# Nanobody variants against Arabidopsis F-actin-capping protein subunit alpha

The target is F-actin-capping protein subunit alpha from Arabidopsis thaliana: MADEEDELLETELSYDQKKEIAKWFFLNAPAGEINYVAKDLKAVLSDEEVYNEAAMEAFPVYNKTHMICLEMPSGAGDVIVSSYSEINENEYLDPRTAQVAIVDHVKQICTKVRPANDEELPSLYIEEYRYALDAEIQRYVSESYPKGMSAVNCVKGKDNEGPGSDFELVVIITAMRLSPQNFCNGSWRSVWNIDFQDESQVLDIKGKLQVGAHYFEEGNVELDAKKDFQDSTIFQSADDCAIAIANIIRHHETEYLASLEVAYSKLPDNTFKDLRRKLPVTRTLFPWQNTLQFSLTREVEKELGLGK

The starting nanobody, numbered sequentially along its chain, is: ELQLVESGGGLVQAGGSLTVSCAASGRSFSTIAMAWSRQAPGKERELVATITSGGDTYYADTVKGRFTISRDNAKNTLYLQMNSLKPEDTAMYYCAASAPLFYIIDMGNSYDDWGQGTQVTVSG

Modelled complex:
């Protein structure tokens, strides 16, 4: 008797099951599209508390993972939301202006700014390297990524006050284009970790690149291509390091883009039309029972050869 | 920032020829893809021709064989040579540029930077 009542209750999704499914849809939204997913979820969820908790848990992770750019008040420019700039859950450092952006993750806005504390900033010694690198990266990005954004953060050793100690800088480059009239949205995200090793006089450079594309003409197809890089150069002055690092980044990113172009030129004309029998985005109710993985993304990646 | 300025538009008789050009400034011209688009009154913007950084070209069927896109990387200038002009070629012609990434993944359909346009009017 009790088992039959428990079985009937088990046929319905629990509060926590609904929340985890909603979080999954938020976290798997394509770059720049989380608010479309949010609108669809809000339209189909009867339980506003499930929606609110799922959004509050998912948006901070999504925003940091996608490294979203938020406009700071008073024309101060943009801040990049990332784990590398994170002071706490709602505060993110803009090292270029020495300001801390206060962020509402669910609304995806910067509500106000405050000056950074001395403890939140790298030492003057490290700042020479960070500043020089930031200038060279800004020049590269303005040449290569229309409306692209970049940041350089110190992530280790920020208290080092002179030679003899190691530190680590991270370069973030992000760009996005939303083209709903062409049924295609695209994104670029690259992260470069530069480990400044004073004793060995070597910079260890590691890059991670991610290209996203979402094609939704009469279908729903996602590309998610990733590439890792490894390089090194010698530890020099701040200016010489900045030039060398930016040249290394430019070389690897340009070479990858050339390989991507070759792969795209080999696609059959109807490749995405063949994959579009899945869910039409604009007419689909949110399927609580269907946690569709975009397995077609892997098939497209295989045809393109981009998944190495 | 990339700035694009079109010139060379004007009034042309049907069957005539015209060259429009687009001067680019503010960053490296040789690394970007470029395009010409046009918009006639009351119609949607139409892609006319594209050219990659490496010089590969594409043409809309409506202009193929009549129009030639070219670029001069030394002068940072994009050209469109238009021959055998028809009244239906009357439009505002826009120069456009795209970073390599978005040109690739949008398959040449979307652009980041646009000029203000130059008017081409073909009278019958």
């Amino acid at each position: 008797m009790a088992d039959e009542e428990d079985e009937l209750l088990e046929t319905e999704l629990s509060y926590d099951q609904k929340k985890e499914i909603a979080k999954w849809f938020f976290l798997n939204a394509p770059a720049g599209e989380i608010n479309y997913v949010a609108k669809d979820l809000k339209a189909v969820l009867s339980d506003e508390e499930v929606y609110n908790e799922a959004a509050m848990e998912a948006f901070p992770v999504y925003n940091k993972t996608h490294m979203i750019c938020l406009e700071m008040p008073s024309g101060a420019g943009d801040v990049i939301v990332s784990s590398y700039s994170e002071i706490n859950e709602n505060e993110y450092l803009d090292p270029r202006t020495a300001q801390v952006a206060i962020v509402d993750h669910v609304k995806q806005i910067c509500t106000k700014v405050r000056p950074a504390n001395d403890e939140e900033l790298p030492s003057l010694y490290i700042e020479e390297y960070r500043y020089a690198l930031d200038a060279e990266i800004q020049r590269y990005v303005s040449e290569s990524y229309p409306k692209g954004m970049s940041a350089v953060n110190c992530v280790k050793g920020k208290d080092n006050e002179g030679p003899g100690s190691d530190f680590e800088l991270v370069v973030i480059i992000t760009a996005m284009r939303l083209s709903p009239q062409n049924f295609c949205n695209g994104s670029w995200r690259s992260v470069w970790n530069i480990d400044f090793q004073d004793e060995s006089q070597v910079l260890d450079i590691k890059g991670k690149l991610q290209v996203g594309a979402h094609y939704f003409e009469e279908g729903n197809v996602e590309l998610d291509a990733k590439k890792d890089f490894q390089d090194s150069t010698i530890f020099q002055s701040a200016d010489d390091c900045a030039i060398a690092i930016a040249n290394i980044i430019r070389h690897h990113e340009t070479e990858y883009l050339a390989s991507l172009e070759v792969a795209y030129s080999k696609l059959p004309d109807n490749t995405f039309k063949d994959l579009r029998r899945k869910l039409p985005v604009t007419r689909t109710l949110f399927p609580w029972q269907n946690t569709l993985q975009f397995s077609l993304t892997r098939e497209v990646e295989k045809e393109l050869g981009l998944g190495k | 920032e990339l700035q694009l300025v079109e010139s060379g538009g004007g009034l042309v008789q049907a069957g005539g020829s015209l060259t429009v050009s687009c001067a680019a400034s503010g960053r490296s011209f040789s690394t970007i893809a470029m395009a010409w688009s046009r918009q006639a009154p009351g119609k949607e913007r139409e892609l006319v021709a594209t050219i990659t950084s490496g010089g590969d070209t594409y043409y809309a069927d409506t202009v193929k064989g009549r129009f030639t896109i070219s670029r001069d990387n030394a002068k940072n200038t994009l050209y469109l040579q238009m021959n055998s002009l028809k009244p239906e070629d009357t439009a505002m012609y826009y120069c456009a540029a795209s970073a390599p990434l978005f040109y690739i993944i949008d398959m040449g359909n979307s652009y980041d930077d646009w000029g203000q346009g130059t008017q081409v009017t073909v009278s019958g």

All structures and binding effects described here are computed rather than measured.

## Ile104Asn

Ile104, in the binder's CDR3 loop, rests against the target's helical residues Leu260, Glu261 and Tyr264. Grafting Ile104Asn onto the starting design is predicted to loosen its grip greatly, so the start remains the incumbent, or best design so far. The variant cannot be placed reliably on the target. A small polar amide is probably a poor substitute for a hydrocarbon on this largely nonpolar patch.

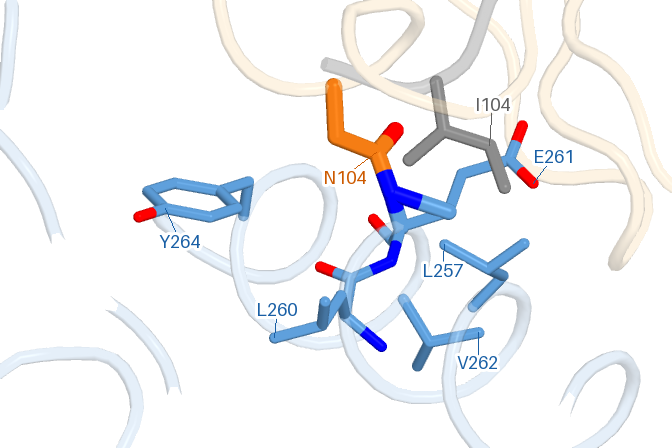
Ile104Asn near target Leu260, Glu261 and Tyr264, with the old side chain gray, the new one orange and target residues blue. The close-ups each come from a single predicted structure, whose polar contacts are dashed; some don't hold up in repeat predictions, and the text doesn't count them.

## Ser98Trp

Ser98 in CDR3 forms a hydrogen bond with target Arg177. Ser98Trp is predicted to be strongly affinity-reducing and is dropped. No dependable bound structure emerges. Tryptophan removes the hydroxyl and adds bulk that may distort the loop, and either change could be responsible.

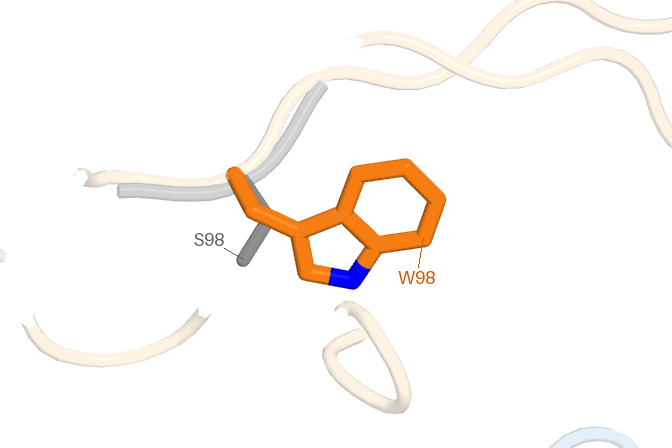
Ser98Trp, with the previous binder superimposed on the variant's pose.

## Thr52Asn

Thr52 in CDR2 only grazes target Glu261. Predicted binding after Thr52Asn is on par with that of the incumbent, which stays. Asn52 gains a hydrogen bond to Glu261, while CDR1 contacts rearrange and binder Asp112 loses its packing against target Pro146. The new bond may do little more than replace bonds to water.

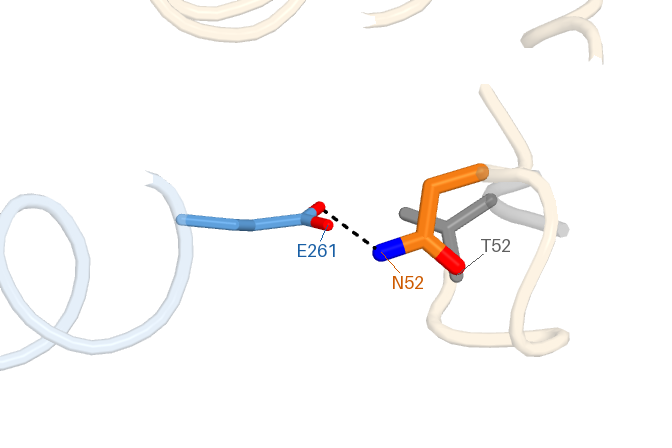
Thr52Asn beside target Glu261.

## Asp106Glu

Asp106 in CDR3 forms a salt bridge with target Arg177. Adding Asp106Glu to the binder is expected to make binding tighter, and this variant becomes the incumbent.

The binder shifts, and in this model Glu106 trades the salt bridge for hydrogen bonds to target Ser179 and Asn182 and packing against Cys184. The extra methylene probably lets the carboxylate reach these partners. Elsewhere, binder Leu101 exchanges target Val211 for Tyr145, binder Met107 meets target Leu279, and binder Ile105 leaves target Ala213, so the effect may not be purely local.

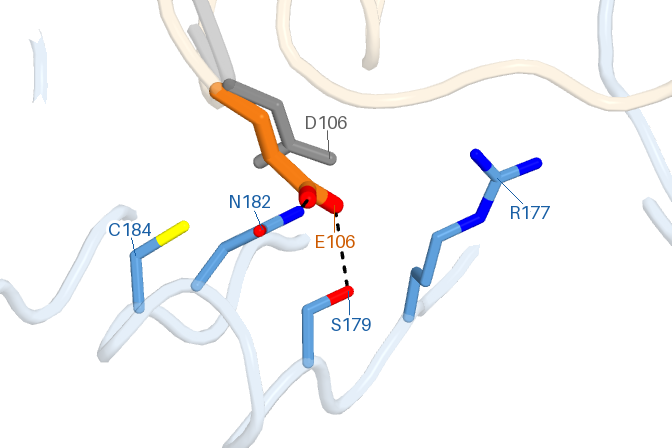
Asp106Glu among target Arg177, Ser179, Asn182 and Cys184.

## Glu106Leu

This mutation replaces the binder glutamate that touches target Ser179, Asn182 and Cys184. In the Glu106Leu mutant, predicted target binding is sharply diminished, so glutamate stays. The modelled complex is too uncertain for contacts to be read. Leucine has neither a charge nor side-chain hydrogen bonding, which this polar site appears to need.

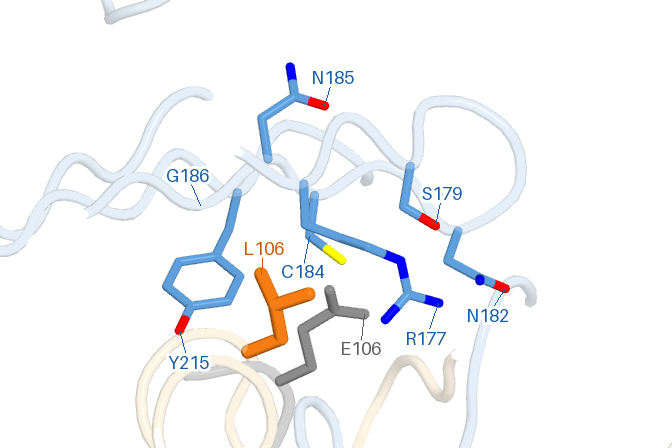
Glu106Leu with target Arg177, Ser179, Asn182 and Cys184.

## Phe102Val

Phe102 in CDR3 lies across the target's strand residues Ala175, Met176, Arg177 and Gly186. The Phe102Val variant is predicted to associate less readily than the incumbent and is set aside.

Of those partners, Val102 keeps only Arg177. The binder shifts, gaining hydrogen bonds from its Ser53 to target Glu261, but its Ala99 loses target Pro146 and its Leu101 loses target Tyr145 and Trp188. Valine seems too small to cover the strand surface and offers no polar interaction in return.

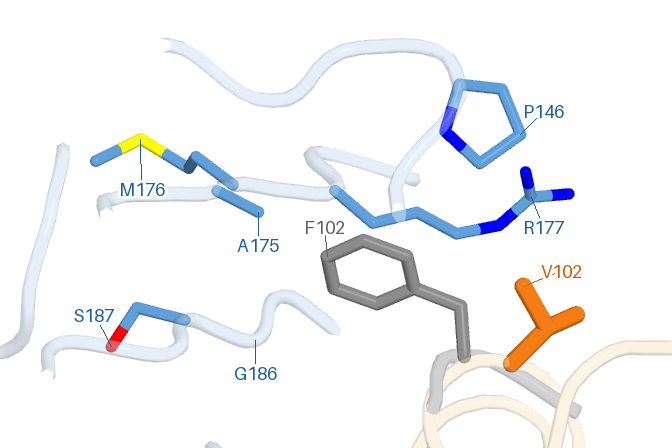
Phe102Val against target Ala175, Met176, Arg177 and Gly186.

## Phe102Asp

The same binder ring, spanning target Ala175 to Arg177 and Gly186, now gives way to a short acid. Grafting Phe102Asp onto the incumbent leaves its predicted grip about unchanged, and phenylalanine is retained.

Asp102 packs against target Arg177 and forms a salt bridge with it. The pose shifts, bringing binder Ser53 and Tyr103 to target Glu261 and drawing binder Leu101 away from target Tyr145 and Leu257. The charge pair plausibly offsets the lost packing, as valine cannot.

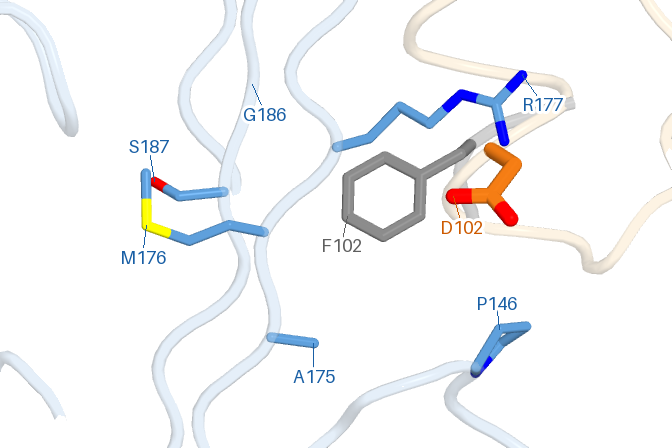
Phe102Asp with target Arg177 and nearby Ala175, Met176 and Gly186.

## Phe102Trp

Here a larger ring system replaces binder Phe102 over target Ala175, Met176, Arg177 and Gly186. Phe102Trp is predicted to be affinity-enhancing and joins Asp106Glu in the incumbent.

Trp102 keeps those partners and also reaches target Pro146, although binder Met107 loses target Leu279. The substitutions at this position suggest that broad coverage of the surface pays, and that a small residue needs compensation, such as a salt bridge, just to break even.

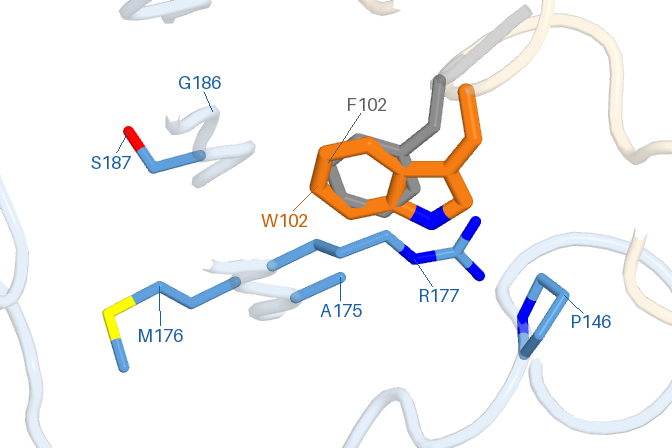
Phe102Trp with target Pro146, Ala175, Met176, Arg177 and Gly186.

## Asn109Tyr and Asp112Gln

In CDR3, Asn109 makes a backbone hydrogen bond to target Asn182, while Asp112 touches target Pro146 and forms a salt bridge with Arg177. Predicted binding after Asn109Tyr and Asp112Gln is slightly worse than that of the incumbent, so neither is kept.

Tyr109 merely brushes Asn182. Gln112 lies against Pro146 and Arg177 but cannot form the salt bridge. The lost polar interactions could explain the small decline, though the effects of the two mutations cannot be separated.

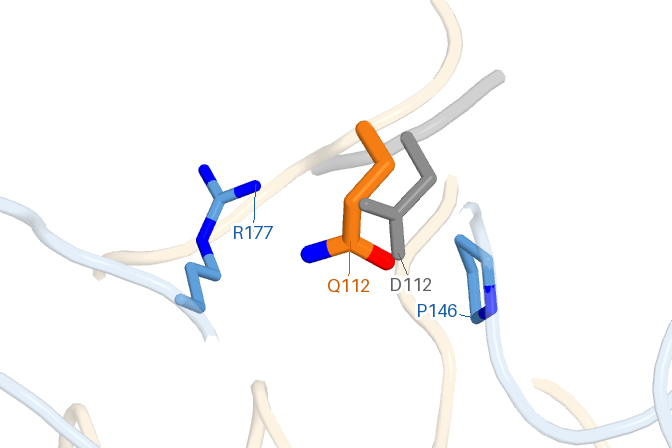
Asp112Gln beside target Pro146 and Arg177.

## Ile32Met and Pro100Tyr

Ile32 in CDR1 has no consistent target contact, and Pro100 in CDR3 just skims target Leu257. Adding Ile32Met and Pro100Tyr is expected to make little difference to binding, and the incumbent stands.

Tyr100 settles against target Leu257, Ala258 and Glu261, hydrogen bonding to the last, while Met32 hardly reaches target Glu143. However, binder Trp102 loses target Pro146 and binder Ile105 loses target Gly186. The gains and losses may cancel.

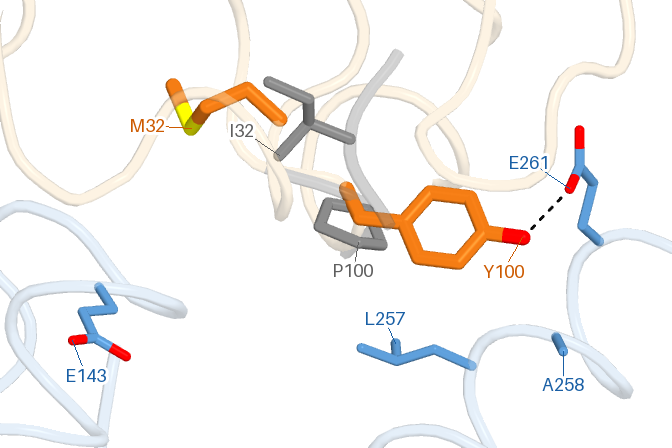
Ile32Met and Pro100Tyr with target Glu143, Leu257, Ala258 and Glu261.

## Arg27Phe, Ile32Tyr and Asp113Tyr

Arg27 in CDR1 packs against target Glu143 and forms a salt bridge with it, but also sits near the like charge of target Arg139. Binder Ile32 and Asp113, the latter in CDR3, make no lasting contact. In the mutant carrying Arg27Phe, Ile32Tyr and Asp113Tyr, predicted binding is enhanced, and all three are carried forward.

Phe27 and Tyr32 both lie against Glu143, and Tyr32 hydrogen bonds to its backbone. Tyr113 meets target Pro146. Binder Pro100 also closes on target Leu257, while binder Asn109 loses its bond to target Asn182. Added aromatic packing and relief of charge repulsion may both contribute, but no single mutation can be credited.

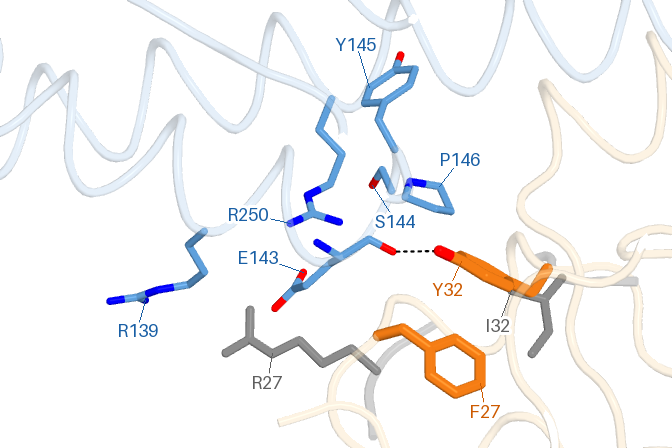
Arg27Phe and Ile32Tyr near target Arg139, Glu143, Ser144 and Pro146.

## Ile104Arg

Binder Ile104 now contacts target Leu257, Leu260, Glu261 and Tyr264. The Ile104Arg variant is predicted to associate less readily than the incumbent, so isoleucine stays.

Arg104 keeps all of these except Leu257 and forms no salt bridge with Glu261, although binder Thr52 gains a hydrogen bond there. Arginine's hydrocarbon stem may partly stand in for isoleucine, which would fit a milder penalty than asparagine incurs in the starting design.

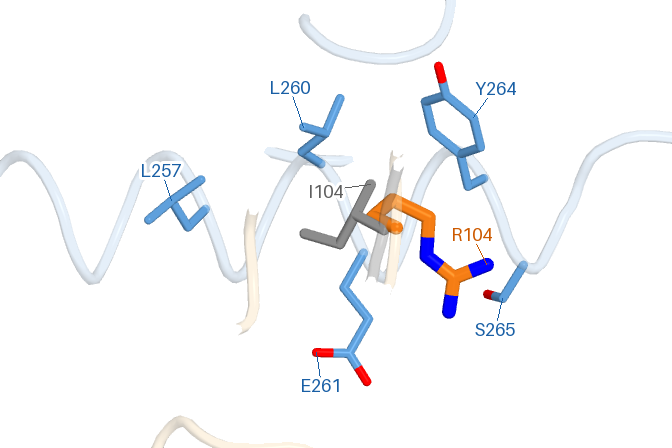
Ile104Arg against target Leu257, Leu260, Glu261 and Tyr264.

## Ser28Tyr, Glu106Leu and Tyr113Trp

Ser28 in CDR1 lightly touches target Glu143, Ser144 and Arg250. In the incumbent, Glu106 has a salt bridge to target Arg177 as well as its contacts with Ser179, Asn182 and Cys184, and binder Tyr113 rests on target Pro146. Grafting on Ser28Tyr, Glu106Leu and Tyr113Trp is predicted to loosen the grip greatly, and the set is discarded.

Tyr28 remains peripheral, and Trp113 touches target Pro146 and Lys147. Leu106 lies against Arg177 and Cys184 without the salt bridge or hydrogen bonds. It is the likeliest cause, since Glu106Leu alone carries a large penalty, but the other mutations are untested individually.

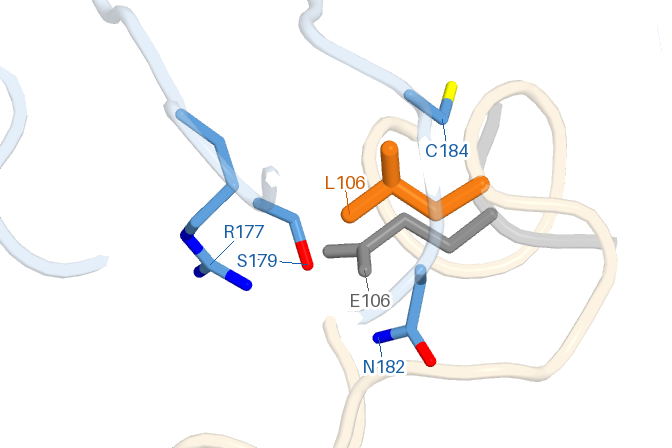
Glu106Leu in the triple variant, with target Arg177, Ser179, Asn182 and Cys184.

## Met107Trp

Met107 in CDR3 sits among the target's aromatic Tyr215, Tyr264 and Phe272. Met107Trp is predicted to be roughly affinity-neutral, and methionine is retained.

Trp107 keeps those partners and adds target Leu267, Leu275 and Arg276, while binder Leu47 and Tyr58 pick up contacts along target Lys278 to Pro280. The contacts do not explain why this larger footprint brings no gain.

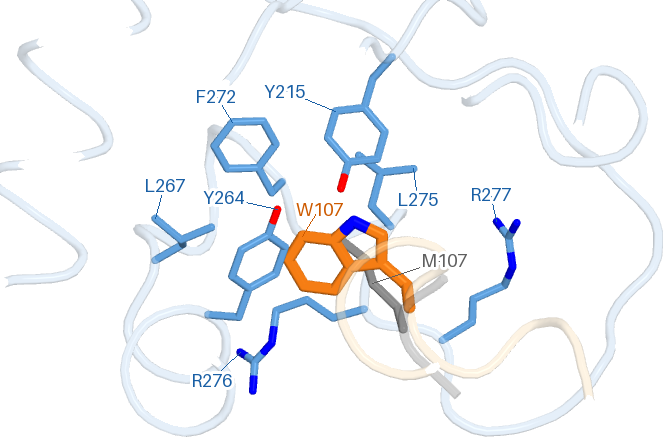
Met107Trp among target Tyr215, Tyr264, Leu267, Phe272, Leu275 and Arg276.

## The final design and what the predictions favor

The best design carries Arg27Phe, Ile32Tyr, Phe102Trp, Asp106Glu and Asp113Tyr. It is predicted to bind far better than the start, and its interface is modelled with confidence.

Its sequence is: ELQLVESGGGLVQAGGSLTVSCAASGFSFSTYAMAWSRQAPGKERELVATITSGGDTYYADTVKGRFTISRDNAKNTLYLQMNSLKPEDTAMYYCAASAPLWYIIEMGNSYDYWGQGTQVTVSG

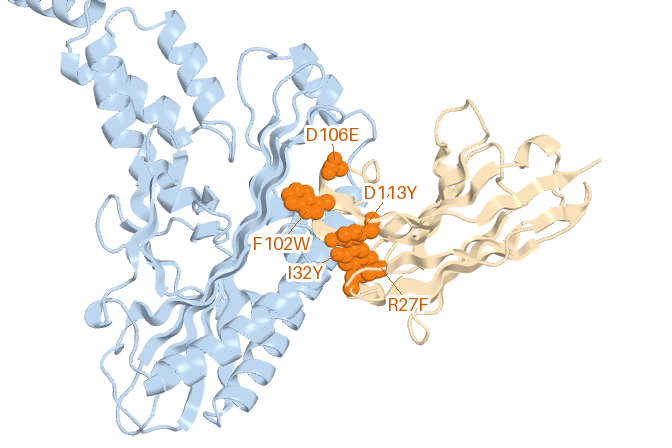
The final complex, with the target pale blue, the binder pale orange and the side chains that differ from the start as orange spheres.

The predictions favor an interface carried mainly by CDR3. Binder position 102 does best with a broad aromatic, tryptophan, over the target strands. Position 104 suits a nonpolar side chain such as isoleucine against the helix around target Leu260. Position 106 favors glutamate, an acid long enough to engage target Arg177, Ser179 and Asn182.

Binder Leu101, Ile105 and Met107 supply further hydrophobic packing, and Asp112 adds another salt bridge to target Arg177. Aromatics at binder positions 27, 32 and 113 are favored as a group, beside target Glu143 and Pro146.

The predictions argue against tryptophan at binder position 98, valine at 102, asparagine or arginine at 104, and leucine at 106. Extra contacts alone, as in the variants at 52, 100 and 107, do not ensure tighter predicted binding.